# An antibody against a helical patch on a grass thioredoxin domain

The surface covered by this antibody Fv centred on a helix of a thioredoxin domain-containing protein from the grasses (Poaceae). Small hydrophobic side chains lay between arginines, and nearby loops added aromatic rings and more positive charge.

Target sequence: MSLTTNVDVFKPPRRGYYWSYYIITSSQELESALAQTYPVVLMFWASWNEPCRVMMRPFRAMAVAKRWAAIFCQVDVDKFKDIVERYRVEALPTFLLLKQGVEKGRVVGAKVADLRTIIMANI

Starting antibody: VH: QVQLVQSGAEVKKPGASVKVSCKASGYTFTDYYINWMRQAPGQGLEWMGWIDPEDGETTYADKFQGRVTFTLDTSISTAYMELSRLRSDDTAVYYCARPEDGGPPDAAGLEIWGQGTLVTVSS VL: DVVMTQSPLSLPVTLGQPASISCRSSQSLDDDKGVVYLHWYLQKPGQSPQLLIYLELLRASGVPDRFSGSGSGTDFTLKISRVEAEDVGVYYCMQSRQTPPTFGQGTKLEIK

Co-folded model of the target and the binder:
Amino acid sequence: MSLTTNVDVFKPPRRGYYWSYYIITSSQELESALAQTYPVVLMFWASWNEPCRVMMRPFRAMAVAKRWAAIFCQVDVDKFKDIVERYRVEALPTFLLLKQGVEKGRVVGAKVADLRTIIMANI
Amino acid sequence: QVQLVQSGAEVKKPGASVKVSCKASGYTFTDYYINWMRQAPGQGLEWMGWIDPEDGETTYADKFQGRVTFTLDTSISTAYMELSRLRSDDTAVYYCARPEDGGPPDAAGLEIWGQGTLVTVSS
Amino acid sequence: DVVMTQSPLSLPVTLGQPASISCRSSQSLDDDKGVVYLHWYLQKPGQSPQLLIYLELLRASGVPDRFSGSGSGTDFTLKISRVEAEDVGVYYCMQSRQTPPTFGQGTKLEIK
Repeated sequence: MSLTTNVDVFKPPRRGYYWSYYIITSSQELESALAQTYPVVLMFWASWNEPCRVMMRPFRAMAVAKRWAAIFCQVDVDKFKDIVERYRVEALPTFLLLKQGVEKGRVVGAKVADLRTIIMANI
Repeated sequence: QVQLVQSGAEVKKPGASVKVSCKASGYTFTDYYINWMRQAPGQGLEWMGWIDPEDGETTYADKFQGRVTFTLDTSISTAYMELSRLRSDDTAVYYCARPEDGGPPDAAGLEIWGQGTLVTVSS
Repeated sequence: DVVMTQSPLSLPVTLGQPASISCRSSQSLDDDKGVVYLHWYLQKPGQSPQLLIYLELLRASGVPDRFSGSGSGTDFTLKISRVEAEDVGVYYCMQSRQTPPTFGQGTKLEIK
């Protein structure tokens, strides 16, 4: 889903509307998400990586729980090597929490409790 | 600290009305729906409806439609539930609760609960 | 409305032993992304309900890791790996997939 096709995601309405997680399809979509005043949680993943599959359900549940407070995005590392290099992602999965483009937390590996900790501390 | 504090116990006769208050503190009142539940003595929990404190929009469970009214006083961060034409089977503890974070009413579990208000209806 | 059915309704347990509570829904609680809209509460004697598990697998703040949730579709389980005295009370499952949210009948956990 393109961030530009859902007008209400970046100007959140009151109740009755919610954030959804996004699969990033271009570097421009990532820049649009990072330009928002809401925190952004990035999951760097690959379909062939088993720990990423294990983390998908916890990640999506956290996205639902925080959908009026933060934007959750998935970045396929095989498709966006420039973004992977930009954030120096060296293992999978990697989760980044960013506020206005500034990294506030990072979790490397399939560590549900650590991910919840950075989310609760920053959102 | 986040809390919801309810008004004290009430004794009513059949046919009367009761109005239970629920005062919020420690968070931005207009950011979270307020849910109302009740629990008859020795029985389980029953959802009565919710109200959006931002605009006052309500949703009532079908069972209570026409007898229940949710209102607000945002200047004192307080929600109200009024139940009219009381019957003996309306005897219950009434609870207000808000969801985890500012999520939509359908998304998350109810994290913050008031202490409950016993309403006794006796002829 | 989605009907939530708990079993057992009464659960006597010896301290230190595991406990398992089942909850079944009349409709699937999954969304198209695999998120499960099922929550668990504990109501200790004389207290308001407190949230234990939300969205099937997330523990609420302050809830010890001996509590865990599992399941999908229409079948869900709350497990307590080792029951402690403070775990006494009535456990409720609740679905929020469909409006109105609905609760199970409750499971009363008691120490033998």

The structures and every gain or loss in binding were computed, with no experiment to confirm them. Numbering runs sequentially along each chain, without an antibody numbering scheme. Each round altered the best design so far, called the reference, and was compared with it.

## The light chain along the helix

In round 1, light-chain L57F was predicted to weaken binding greatly. This CDR-L2 leucine had rested against target R57 and P58, whereas phenylalanine met P58 and A61. A backbone hydrogen bond between light-chain R59 and target R116 also vanished, suggesting that the larger ring disturbed the loop.

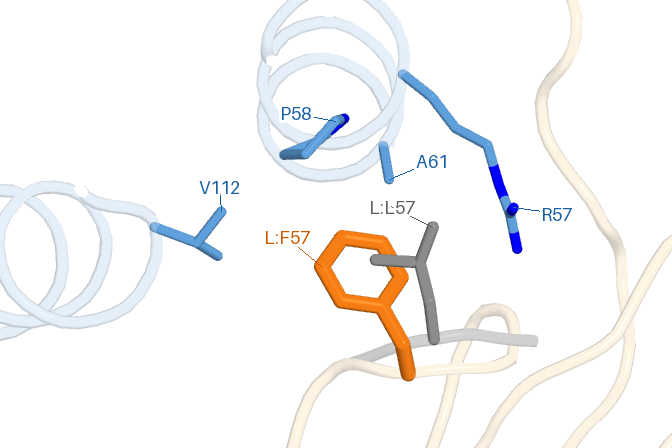
Light-chain L57F beside target R57, P58 and A61, with the old side chain gray, the new one orange and target residues blue. Dashes in these pictures mark polar contacts in a single prediction; the discussion ignores those that don't recur across predictions.

Round 2 combined light-chain Y37L, L55D and L57I, and predicted affinity fell steeply. The original residues had together covered target R57, P58, A61, V64 and A65. The variant could not be placed reliably, so its contacts were unknown, but putting aspartate against a nonpolar surface was a plausible cost.

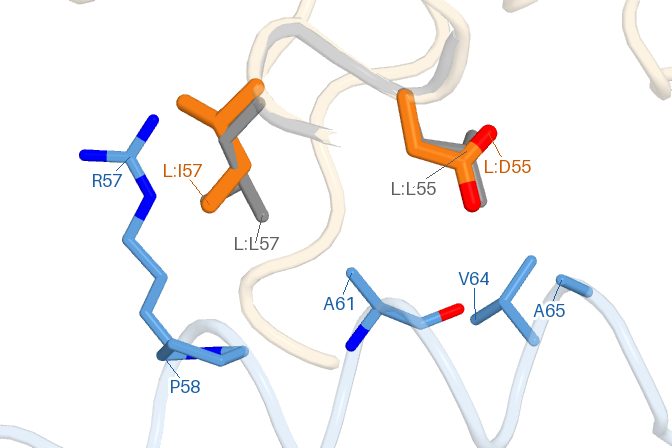
Light-chain L55D and L57I, overlaid on the reference pose, near target R57, P58, A61, V64 and A65.

With light-chain V36S in round 3, the modelled interaction got stronger. Valine in CDR-L1 had only grazed target R57, while serine formed a hydrogen bond to it. A small hydroxyl group apparently suited this polar neighbour, and the variant became the reference.

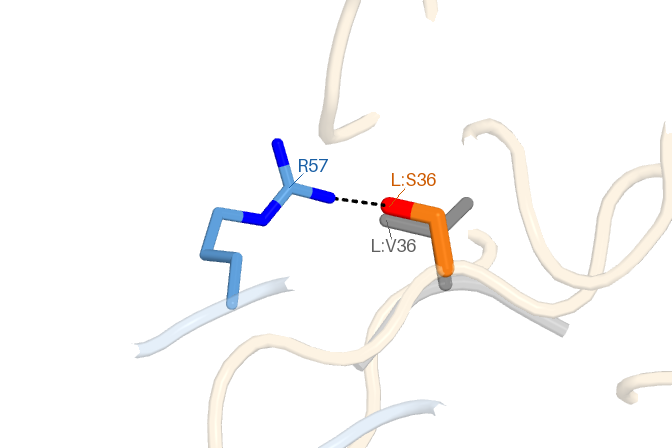
Light-chain V36S beside target R57.

Round 4 paired heavy-chain G103A with light-chain E56Y and came out behind in the prediction. The CDR-H3 alanine gained a backbone hydrogen bond to target A65, but the tyrosine replaced a salt bridge to target R57 with simple packing. The pose shifted, separating light-chain L57 from that arginine and costing heavy-chain D52 its salt bridge and heavy-chain E54 its packing with target R15. Either substitution could have been responsible.

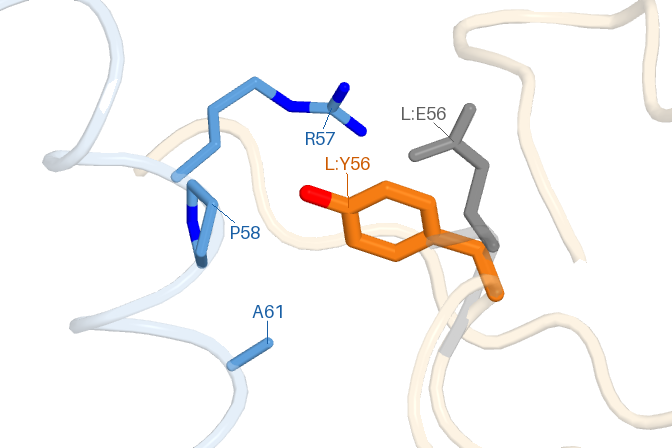
Light-chain E56Y beside target R57, P58 and A61.

Light-chain L55M, in round 5, was expected to hurt binding. Leucine had spanned target A61, V64 and A65, and methionine retained only V64. Both are hydrophobic, so leucine's branched shape probably fitted better over the two small alanines.

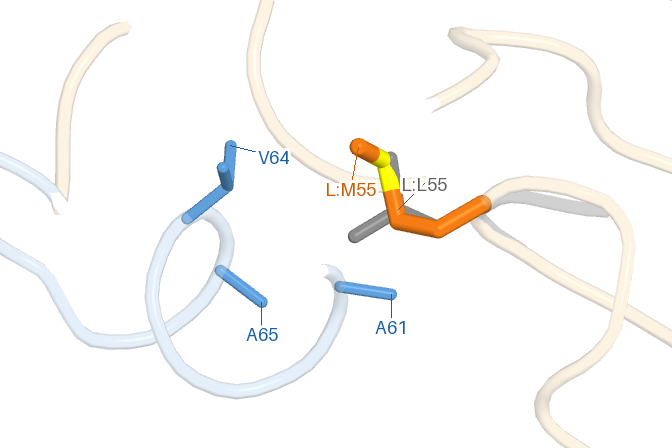
Light-chain L55M facing target A61, V64 and A65.

## CDR-L1 and the neighbouring target loops

Round 6 introduced heavy-chain E57D and light-chain K33I, and predicted affinity rose. Isoleucine preserved lysine's contact with target Y21 and its backbone hydrogen bond to R60, while adding packing against R60. Removing a positive charge beside that arginine may also have helped. Heavy-chain position 57 had no persistent contact in either form, making isoleucine the likelier contributor, though it was not tested alone. Both substitutions entered the reference.

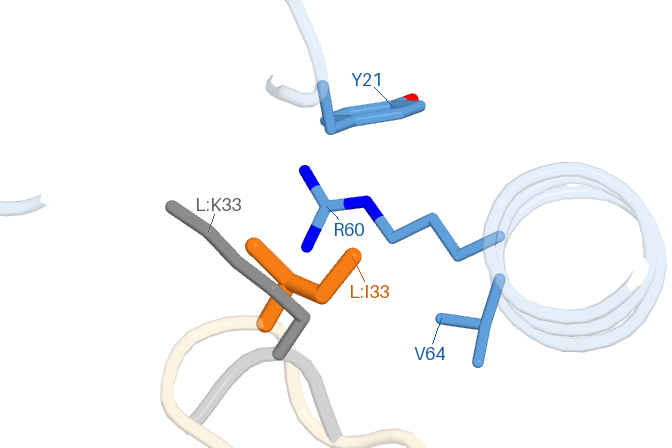
Light-chain K33I among target Y21, R60 and V64.

In round 7, the light-chain reversions I33K and S36V made the modelled interaction much weaker. They removed the packing against target R60 and serine's hydrogen bond to target R57. Light-chain Y37 also lost a hydrogen bond to target R67, and light-chain R59 came near the similarly charged target R116. Heavy-chain E57D was still present, so it seemed unable to sustain the earlier gains alone.

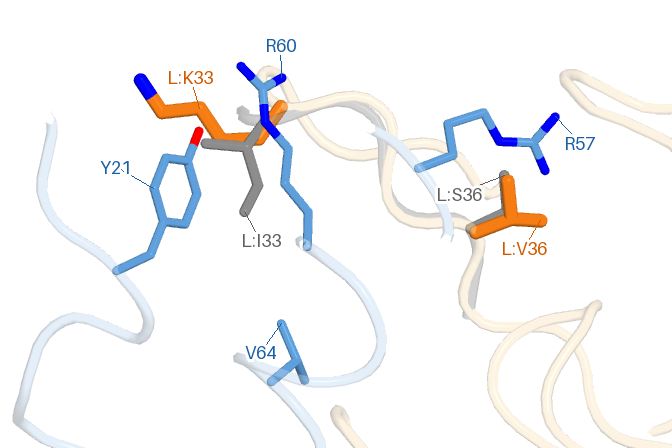
Light-chain I33K and S36V with target Y21, R57, R60 and V64.

Heavy-chain G102A and P104E joined light-chain I33V in round 8, which finished far behind in the prediction. The shorter valine held on to target R60 but no longer reached Y21. The glutamate kept proline's contact with target W68 and traded Y18 for packing and a salt bridge with R67, while the alanine, like glycine, only brushed W68. Heavy-chain Y33 gained contact with target R15, but light-chain R59 lost its bond to target R116. The new salt bridge evidently could not rescue the combination.

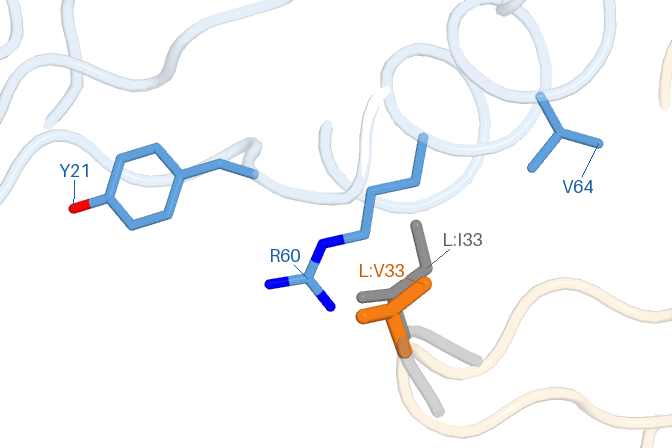
Light-chain I33V near target Y21, R60 and V64.

## The helix face and its rim

Round 9, light-chain V35Y and L58Y, was predicted to weaken binding sharply. Valine had sat against target R60, A61 and V64, and leucine against A61 and M62. No dependable binding arrangement emerged for the variant, perhaps because two tyrosines needed more room than the helix allowed.

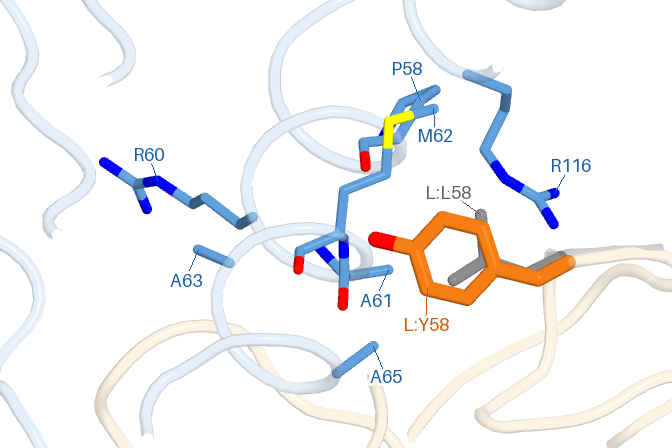
Light-chain L58Y, superimposed on the reference pose, near target P58, A61, M62 and R116.

Predicted affinity also dropped a long way with light-chain V35M and S36V in round 10. A long, flexible side chain replaced the compact valine on the helix, and the hydroxyl that had bonded to target R57 was removed. The resulting complex was too uncertain to show which mattered more.

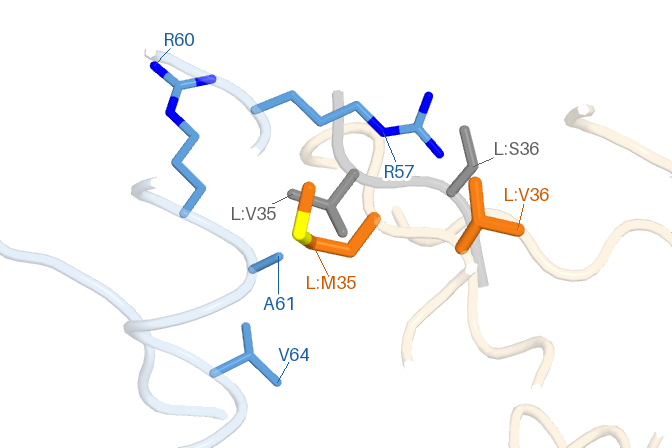
Light-chain V35M and S36V with target R57, R60, A61 and V64.

Round 11 brought heavy-chain E54D and D101M together with light-chain L55Q, a set expected to hurt considerably. In the reference, the glutamate had formed a salt bridge with target R15, the aspartate had touched and hydrogen-bonded to target W68, and the leucine had covered the helix. The new contacts could not be established, though any of these interactions might have suffered.

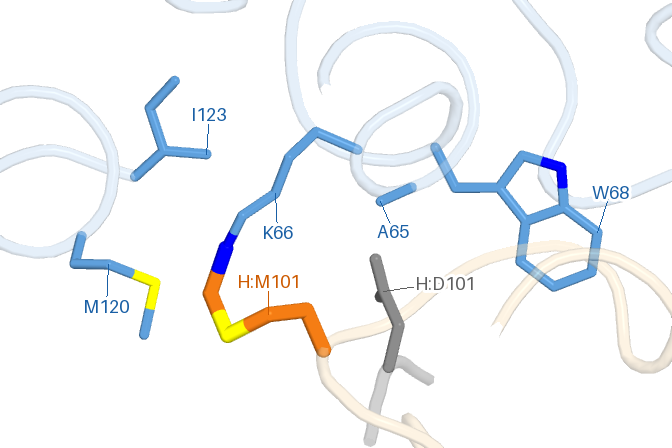
Heavy-chain D101M near target A65, K66 and W68.

The modelled interaction became far weaker in round 12, with heavy-chain E54S and light-chain V35L and Y37F. Serine gave up the salt bridge to target R15. Phenylalanine, lacking tyrosine's hydroxyl, lost the hydrogen bond to target R67 and scarcely reached V64. Leucine kept valine's partners, yet light-chain I33, L55 and G71 lost contacts with target Y21, A65 and R57, respectively. This suggested a broadly loosened light chain, despite a new salt bridge between heavy-chain D101 and target R67.

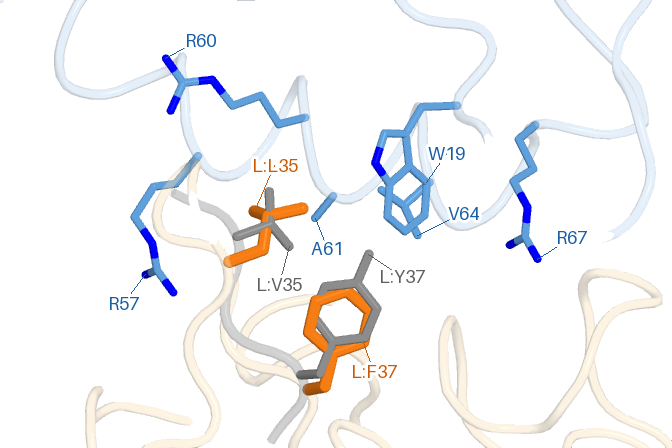
Light-chain V35L and Y37F beside target R60, A61, V64 and R67.

Round 13 tested light-chain S36W, L55N and L58E, and predicted affinity fell heavily. A bulky ring replaced the serine bonded to target R57, and polar side chains replaced the leucines covering target A61, M62, V64 and A65. Crowding and lost hydrophobic contact were reasonable guesses, but there was no trustworthy pose to check them against.

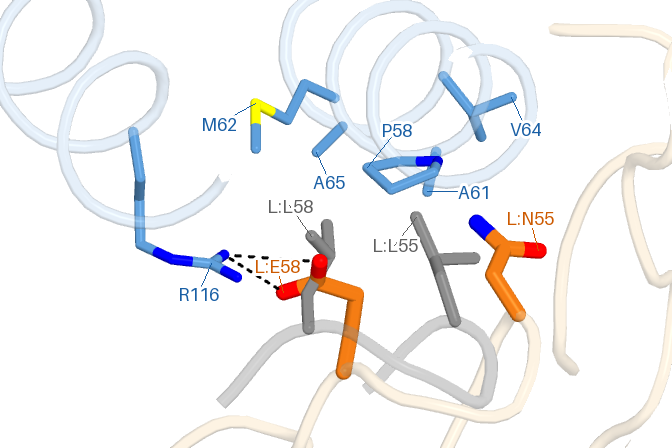
Light-chain L58E and L55N near target A61, M62, V64, A65 and R116.

## CDR-H3 beside the helix

In round 14, heavy-chain G102K, A107G and A108Q were together predicted to strengthen binding. Lysine lay against target W68, which glycine had hardly reached, plausibly because its long hydrocarbon stem suited the aromatic surface. The new glycine, like the alanine before it, only skimmed target V64 and R67, and heavy-chain position 108 still made no lasting contact. Heavy-chain D106 gained a backbone hydrogen bond to target R67, possibly through a change in loop shape. The individual effects were not separated, and all three substitutions were kept.

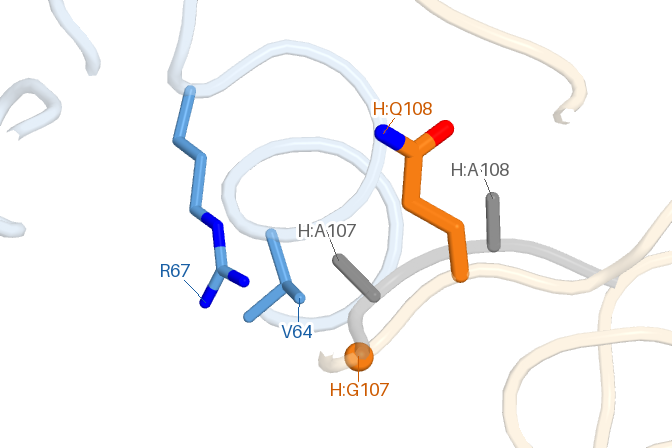
Heavy-chain A107G and A108Q beside target V64 and R67.

## What this surface wanted from a binder

The round 14 design was the best overall, far ahead of the start in the prediction. It carried heavy-chain E57D, G102K, A107G and A108Q, plus light-chain K33I and V36S.

Final antibody: VH: QVQLVQSGAEVKKPGASVKVSCKASGYTFTDYYINWMRQAPGQGLEWMGWIDPEDGDTTYADKFQGRVTFTLDTSISTAYMELSRLRSDDTAVYYCARPEDKGPPDGQGLEIWGQGTLVTVSS VL: DVVMTQSPLSLPVTLGQPASISCRSSQSLDDDIGVSYLHWYLQKPGQSPQLLIYLELLRASGVPDRFSGSGSGTDFTLKISRVEAEDVGVYYCMQSRQTPPTFGQGTKLEIK

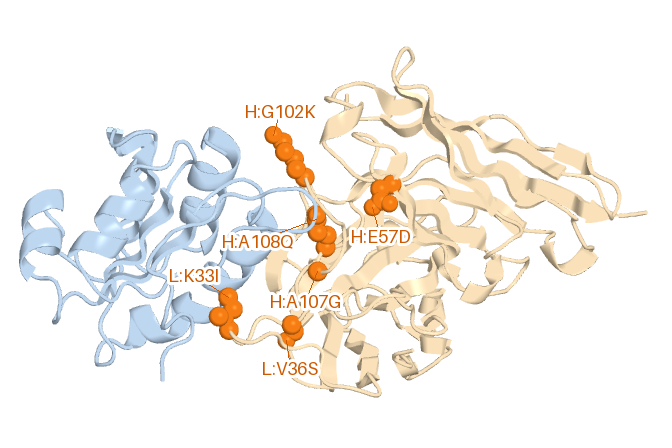
The final complex, with the target pale blue, the binder pale orange and side chains that differ from the start as orange spheres.

The predictions favored branched hydrophobic side chains over the helix: light-chain V35, L55, L57 and L58 covered the face around target A61 and V64. Beside them, light-chain I33 reached target L3, Y21 and R60.

Around this core, the favored design gave the target's arginines polar partners. Light-chain S36 and Y37 hydrogen-bonded to target R57 and R67, respectively. Heavy-chain D52 and D55 formed salt bridges with target R15, as heavy-chain D106 did with target R67. Backbone hydrogen bonds linked light-chain G34 and G71 to target R57 and light-chain R59 to target R116, while heavy-chain K102 supplied a long side chain for target W68.

The predictions disfavored aromatic, polar or methionine replacements in the hydrophobic core, along with removing the hydroxyls and acidic groups facing the arginines. Among the setbacks, only light-chain L57F and L55M were tested singly, so the other warnings rested on combinations. Overall, the models preferred a close, branched fit on the helix, ringed by hydrogen bonds and complementary charge.